User: The target is an AAA family ATPase from Eubacteriales.

Target sequence: MGTGRIVLISGPCGSGKTTVSRMLAESGDSPLAVHIHTDDFYQYIRRGYIPPWREDSGDQNETVVRAAAACGEQYALGEYEVYVDGVVGPWFLGPWKRLTEKGLDLRYVVLRPGLEATVDRAMGRDQQEESPLKEENVRQMWEMFSSLGGYEAFALDTTEQTAAESARLIRERIRAGLHGMDGRC

Starting binder: SEERKELEEELEFLIIFLRMARIMLAWLREEVAEAGHETESDRKQIEKVRKKIVSLIKKIIKVKEKLAQ

Backbone model:
């Protein structure tokens, strides 16, 4: 029975993960592909919303991650290629990893340009800042992605790449059988 | 004040990063427990995250002191 592949694309703020994910979903050999931006799942909460950074948001955050994973699962069962972007360090992979127990092909990629390139991209985005994210916060988020445990091989140094070049590299590596979640064992 | 608003925003992000670092530490320790042994790389990464937690706690204390003035 055919299923689509799920590719999780993560990285710090400024890594280009949303742009790269969209490019991957909009091109490729399969006629069926979706792009899932995990942060969008919070927008469906109409009562009881808790900002995800608050101390009391844990149950909500878990529910949202499970909802996103279930969404990805359903598209994969429909034979869609699934490209998911979000801040998903290895410490948050649990709900997604359970999909491999169901036989789904799950791949994981961390986009990690060098620190200064990441800061430059995050601070130089086209339009005015809508959030109060400061340069120091971008630096701290990048540092969190520098400790990936056994997942260091899943990180790509995209310092000198355009988003299109990064997407092409990811496609090549996935076709070569790399970035598989079970391959970590 | 604008300075106070900036300090309050900084505090919010420091708390977020501290929470994430604690989750990362727990995850790293669980990976070692599942493997049944701790490599040199595991030890270094755990120590790096532990030092980050201490650094974040110190920064939080300093920001809270400034906000109390």

Reply: All structures and binding outcomes here are predicted, not measured.

User: The binder's Met24 rests against the target's Trp91 and Met144. True or false: changing methionine 24 to glutamine loosens binding.

Reply: False; predicted binding is far tighter, making this the best design so far. Gln24 still touches Trp91 and hydrogen-bonds to the backbone of the target's Met144 and Ser147. Its amide probably satisfies backbone groups that methionine cannot.

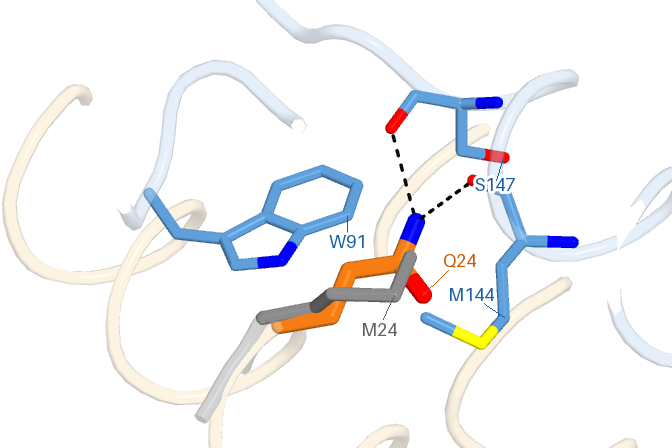
Methionine 24 (gray) to glutamine (orange), with the target's Trp91, Met144 and Ser147 in blue. Throughout, dashed lines are the polar contacts of just the one model drawn; the text goes by what most predictions agree on, which may be fewer bonds.

User: The binder's Val49 grazes the target's Ser147. With Gln24 kept, is valine 49 to leucine likely to hurt?

Reply: Yes, it is predicted to hurt badly, so valine stays. Leu49 makes no stable contact, and the binder's Gln24 loses its hydrogen bond to Ser147. The larger side chain may disturb that polar arrangement.

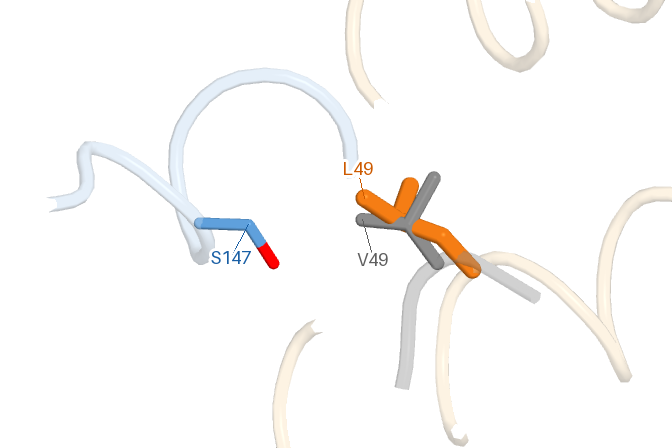
Valine 49 to leucine, beside the target's Ser147.

User: Does glutamine 24 to arginine strengthen the hold? It replaces the amide bonded to the target's Met144 and Ser147.

Reply: No, modelled binding gets much weaker. Arg24 keeps the Met144 bond and forms a salt bridge with the target's Glu143, but the Ser147 bond disappears, as does the bridge from the binder's Lys52 to Glu143. Glutamine seems to fit this backbone better.

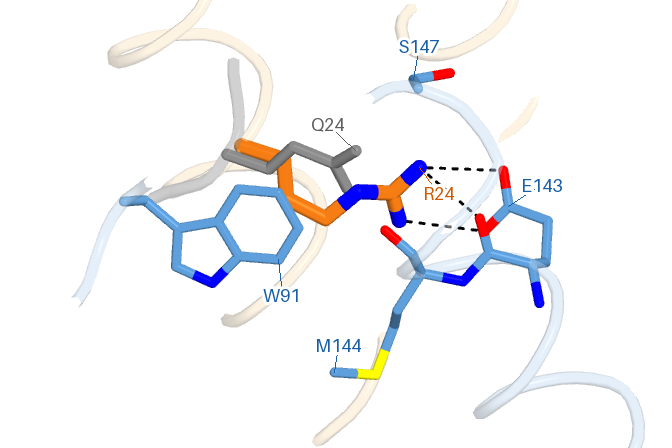
Glutamine 24 to arginine, with the target's Trp91, Glu143, Met144 and Ser147.

User: Back beside the target's Ser147, is valine 49 to glutamate better, worse or the same as the best design so far?

Reply: Far worse, by prediction. The binder cannot be placed reliably, so its contacts are unknown. Burying a charge there may be costly.

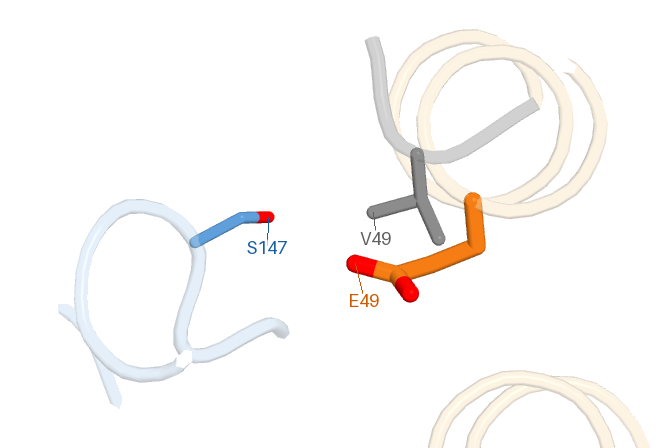
Valine 49 to glutamate, near the target's Ser147.

User: The binder's Lys52 hydrogen-bonds to the target's Gln140 and pairs with its Glu143. True or false: lysine 52 to asparagine weakens binding.

Reply: False; computed binding is tighter, and the substitution is kept. Asn52 bonds to Gln140 and touches Glu143 without a salt bridge, while the binder's Leu56 now meets Gln140. A shorter side chain may let the second helix settle closer.

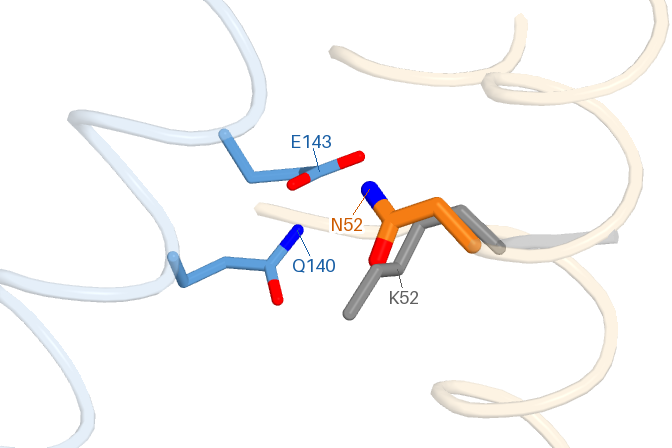
Lysine 52 to asparagine, with the target's Gln140 and Glu143.

User: Is leucine 56 to alanine, trimming that contact with the target's Gln140, likely to hurt?

Reply: Yes, predicted binding falls sharply. Ala56 has no lasting contact, the binder shifts, and its Glu12 and Ile16 leave the target's Trp53. Leucine probably helps hold the whole binder in position.

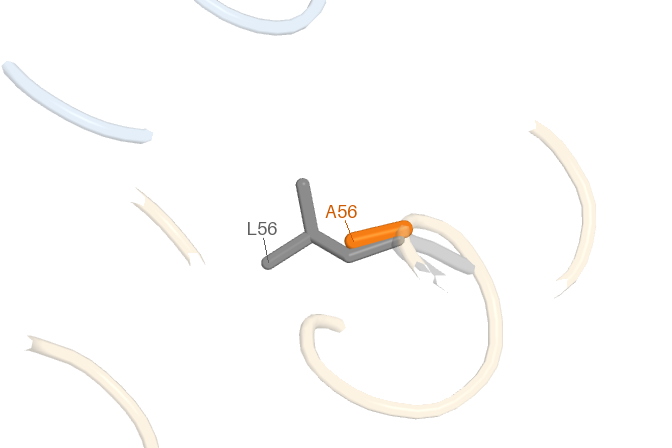
Leucine 56 to alanine, with the previous binder overlaid on the new pose.

User: The binder's Trp27 lies against the target's Pro90, Trp91, Leu148, Gly149 and Tyr151. Does tryptophan 27 to phenylalanine strengthen binding?

Reply: No, expected binding stays roughly where it is, and tryptophan remains. Phe27 retains Pro90, Trp91 and Tyr151, suggesting that a smaller ring covers the part that matters.

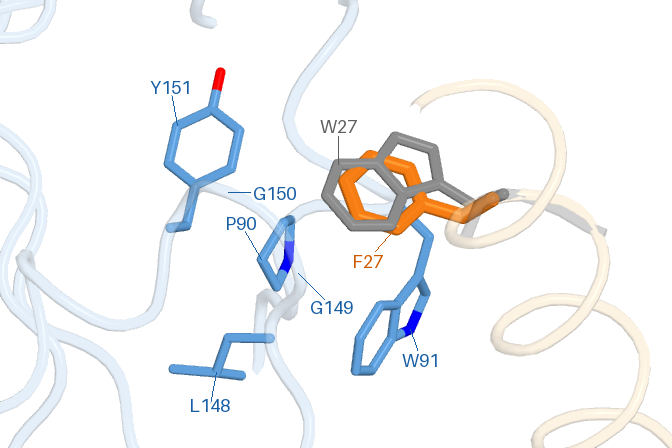
Tryptophan 27 to phenylalanine, with target residues including Pro90, Trp91 and Tyr151.

User: The binder's Ile16 touches the target's Trp53. Is isoleucine 16 to tyrosine better, worse or the same?

Reply: Better in the predictions, so this becomes the best design so far. Tyr16 also touches Trp53, which gains a contact from the binder's Phe13 and a backbone hydrogen bond from the binder's Arg19. Gathering rings around this tryptophan plausibly outweighs some packing lost elsewhere.

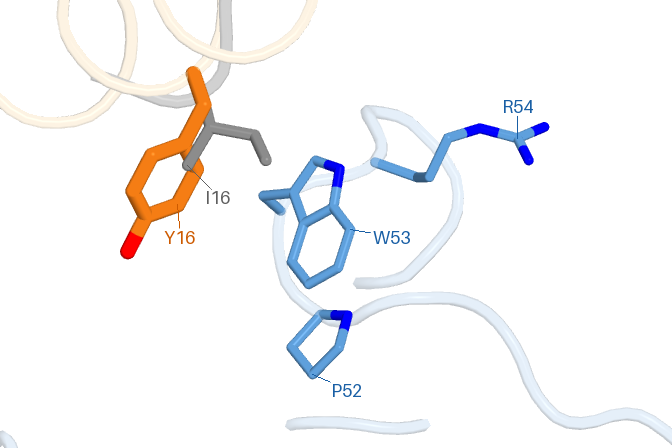
Isoleucine 16 to tyrosine, with the target's Pro52, Trp53 and Arg54.

User: True or false: tryptophan 27 to glycine, removing the ring from the target's patch around Pro90 and Trp91, loosens binding.

Reply: True, it is predicted to bind less tightly. Gly27 only brushes Trp91. The lost nonpolar packing is the likely cause, and glycine may also destabilize the helix.

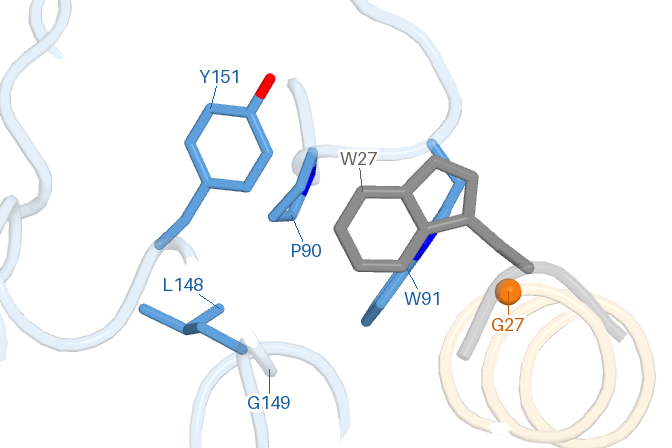
Tryptophan 27 to glycine, with the target's Pro90, Trp91, Leu148, Gly149 and Tyr151.

User: The binder's Ile23 sits against the target's Trp91 and Phe92. Is isoleucine 23 to valine likely to hurt?

Reply: No, the modelled interaction stays about the same. Val23 reaches both rings, so the extra carbon appears dispensable, though isoleucine is retained.

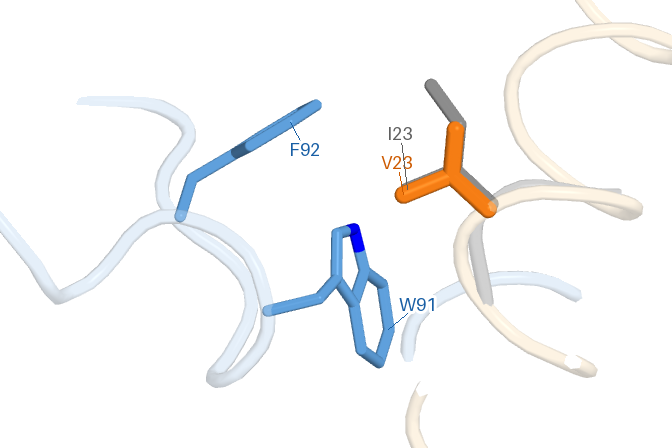
Isoleucine 23 to valine, with the target's Trp91 and Phe92.

User: Does tyrosine 16 to arginine, replacing the ring against the target's Trp53, strengthen the hold?

Reply: No, computed binding gets weaker. Arg16 still touches Trp53, but the binder's Arg19 loses its backbone bond there, and its Met20 leaves the target's Phe92. Tyrosine may support the neighboring contacts better than a flexible, charged chain.

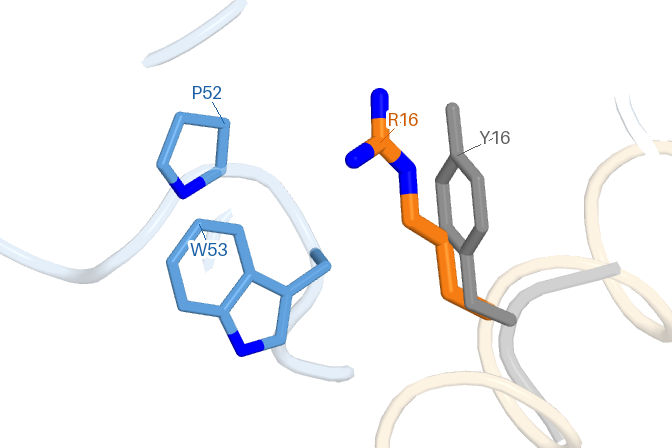
Tyrosine 16 to arginine, with the target's Pro52 and Trp53.

User: The binder's Phe17 contacts Asn137, Gln140 and Met141 on a target helix. Is phenylalanine 17 to threonine better, worse or the same?

Reply: Worse, as modelled. Thr17 just skims Gln140, and the binder's Phe13 comes off the target's Trp53. Threonine is probably too small to cover this helix face.

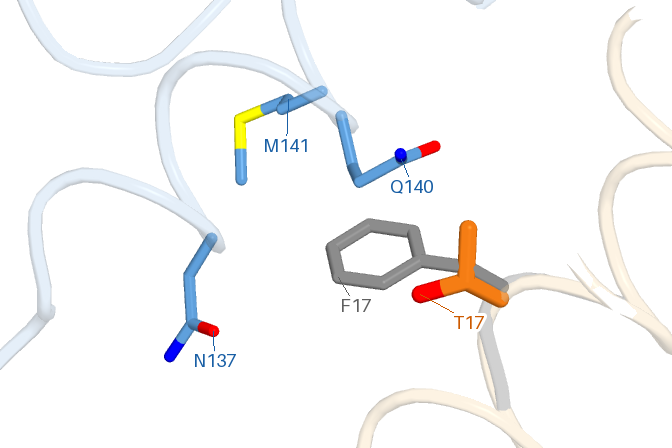
Phenylalanine 17 to threonine, with the target's Asn137, Gln140 and Met141.

User: The binder's Asp42 has no consistent partner on the target. True or false: aspartate 42 to glutamate weakens binding.

Reply: False; predicted binding is roughly equal, and aspartate stays. Glu42 finds no partner either and carries the same charge, which likely explains the tie.

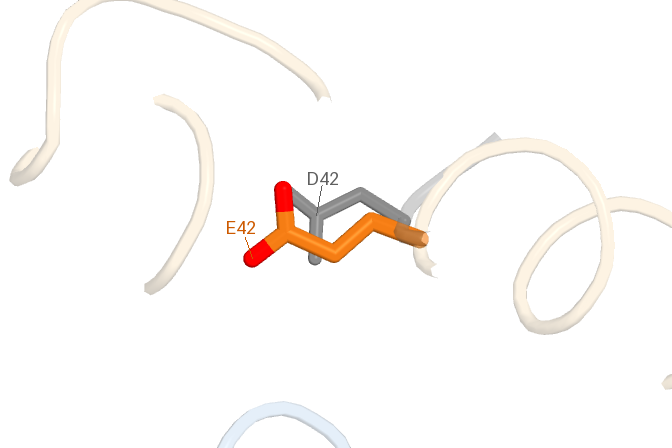
Aspartate 42 to glutamate, with no target residue near enough to show.

User: Is tryptophan 27 to tyrosine likely to hurt, on that target patch around Pro90 and Trp91?

Reply: No, the interaction is expected to stay much the same, and tryptophan is kept. Tyr27 touches only Pro90 and Trp91. Alongside phenylalanine and glycine, this suggests that a ring against those two residues is enough.

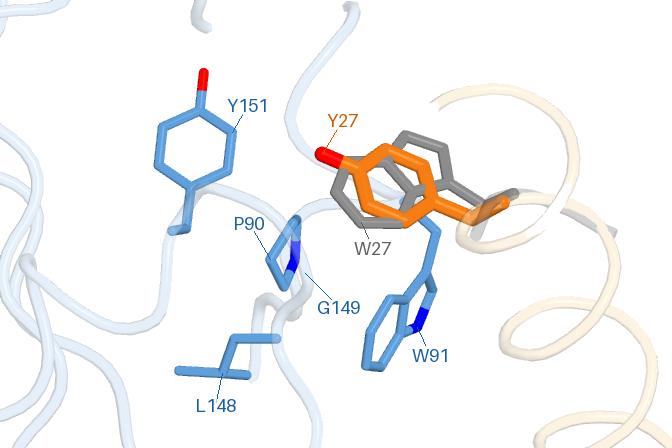
Tryptophan 27 to tyrosine, with target residues including Pro90, Trp91 and Tyr151.

User: The binder's Arg19 bonds to the target's Trp53 backbone and touches its Glu55. Does arginine 19 to glutamine strengthen binding?

Reply: No, predicted binding hardly moves, so arginine remains. Gln19 loses the bond and only grazes Glu55. That bond alone therefore seems unlikely to explain the results at position 16.

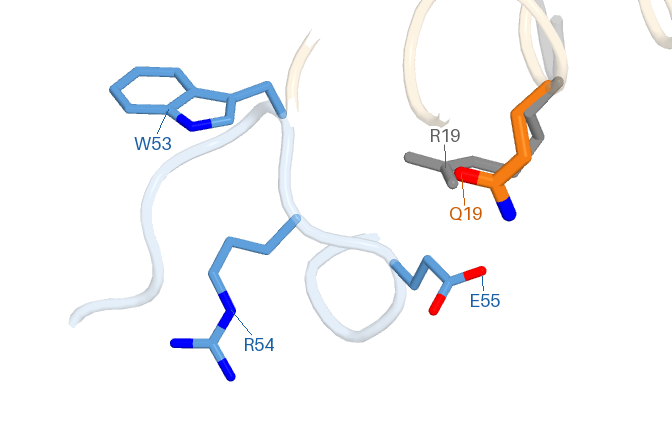
Arginine 19 to glutamine, with the target's Trp53, Arg54 and Glu55.

User: Which design is best overall?

Reply: The one combining methionine 24 to glutamine, lysine 52 to asparagine and isoleucine 16 to tyrosine. It is predicted to bind far better than the starting binder.

Its sequence: SEERKELEEELEFLIYFLRMARIQLAWLREEVAEAGHETESDRKQIEKVRKNIVSLIKKIIKVKEKLAQ

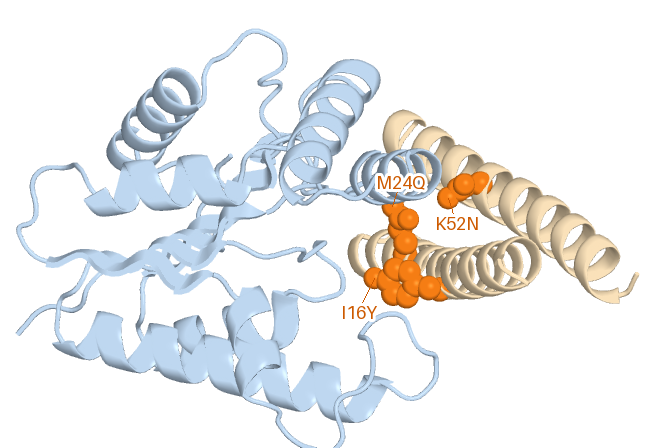
The final complex, with the target pale blue, the binder pale orange and the substituted side chains as orange spheres.

User: What does this target want from a binder?

Reply: The predictions favor aromatic packing around a well-placed polar contact. On the binder's first helix, that means tyrosine at 16 against the target's Trp53, phenylalanine at 17 against its helix near Met141, and a ring at 27 against its Pro90 and Trp91. Between them, glutamine at 24 bonds to the target's backbone.

On the second helix, they favor valine at 49, a short amide at 52 and leucine at 56. Binder positions 19, 23 and 42 each tolerate the one substitution tried.

They disfavor arginine at 16 or 24, leucine or glutamate at 49, and small residues at 17, 27 or 56. Nor do they reward a salt bridge to the target's Glu143 when it appears to cost a closer fit.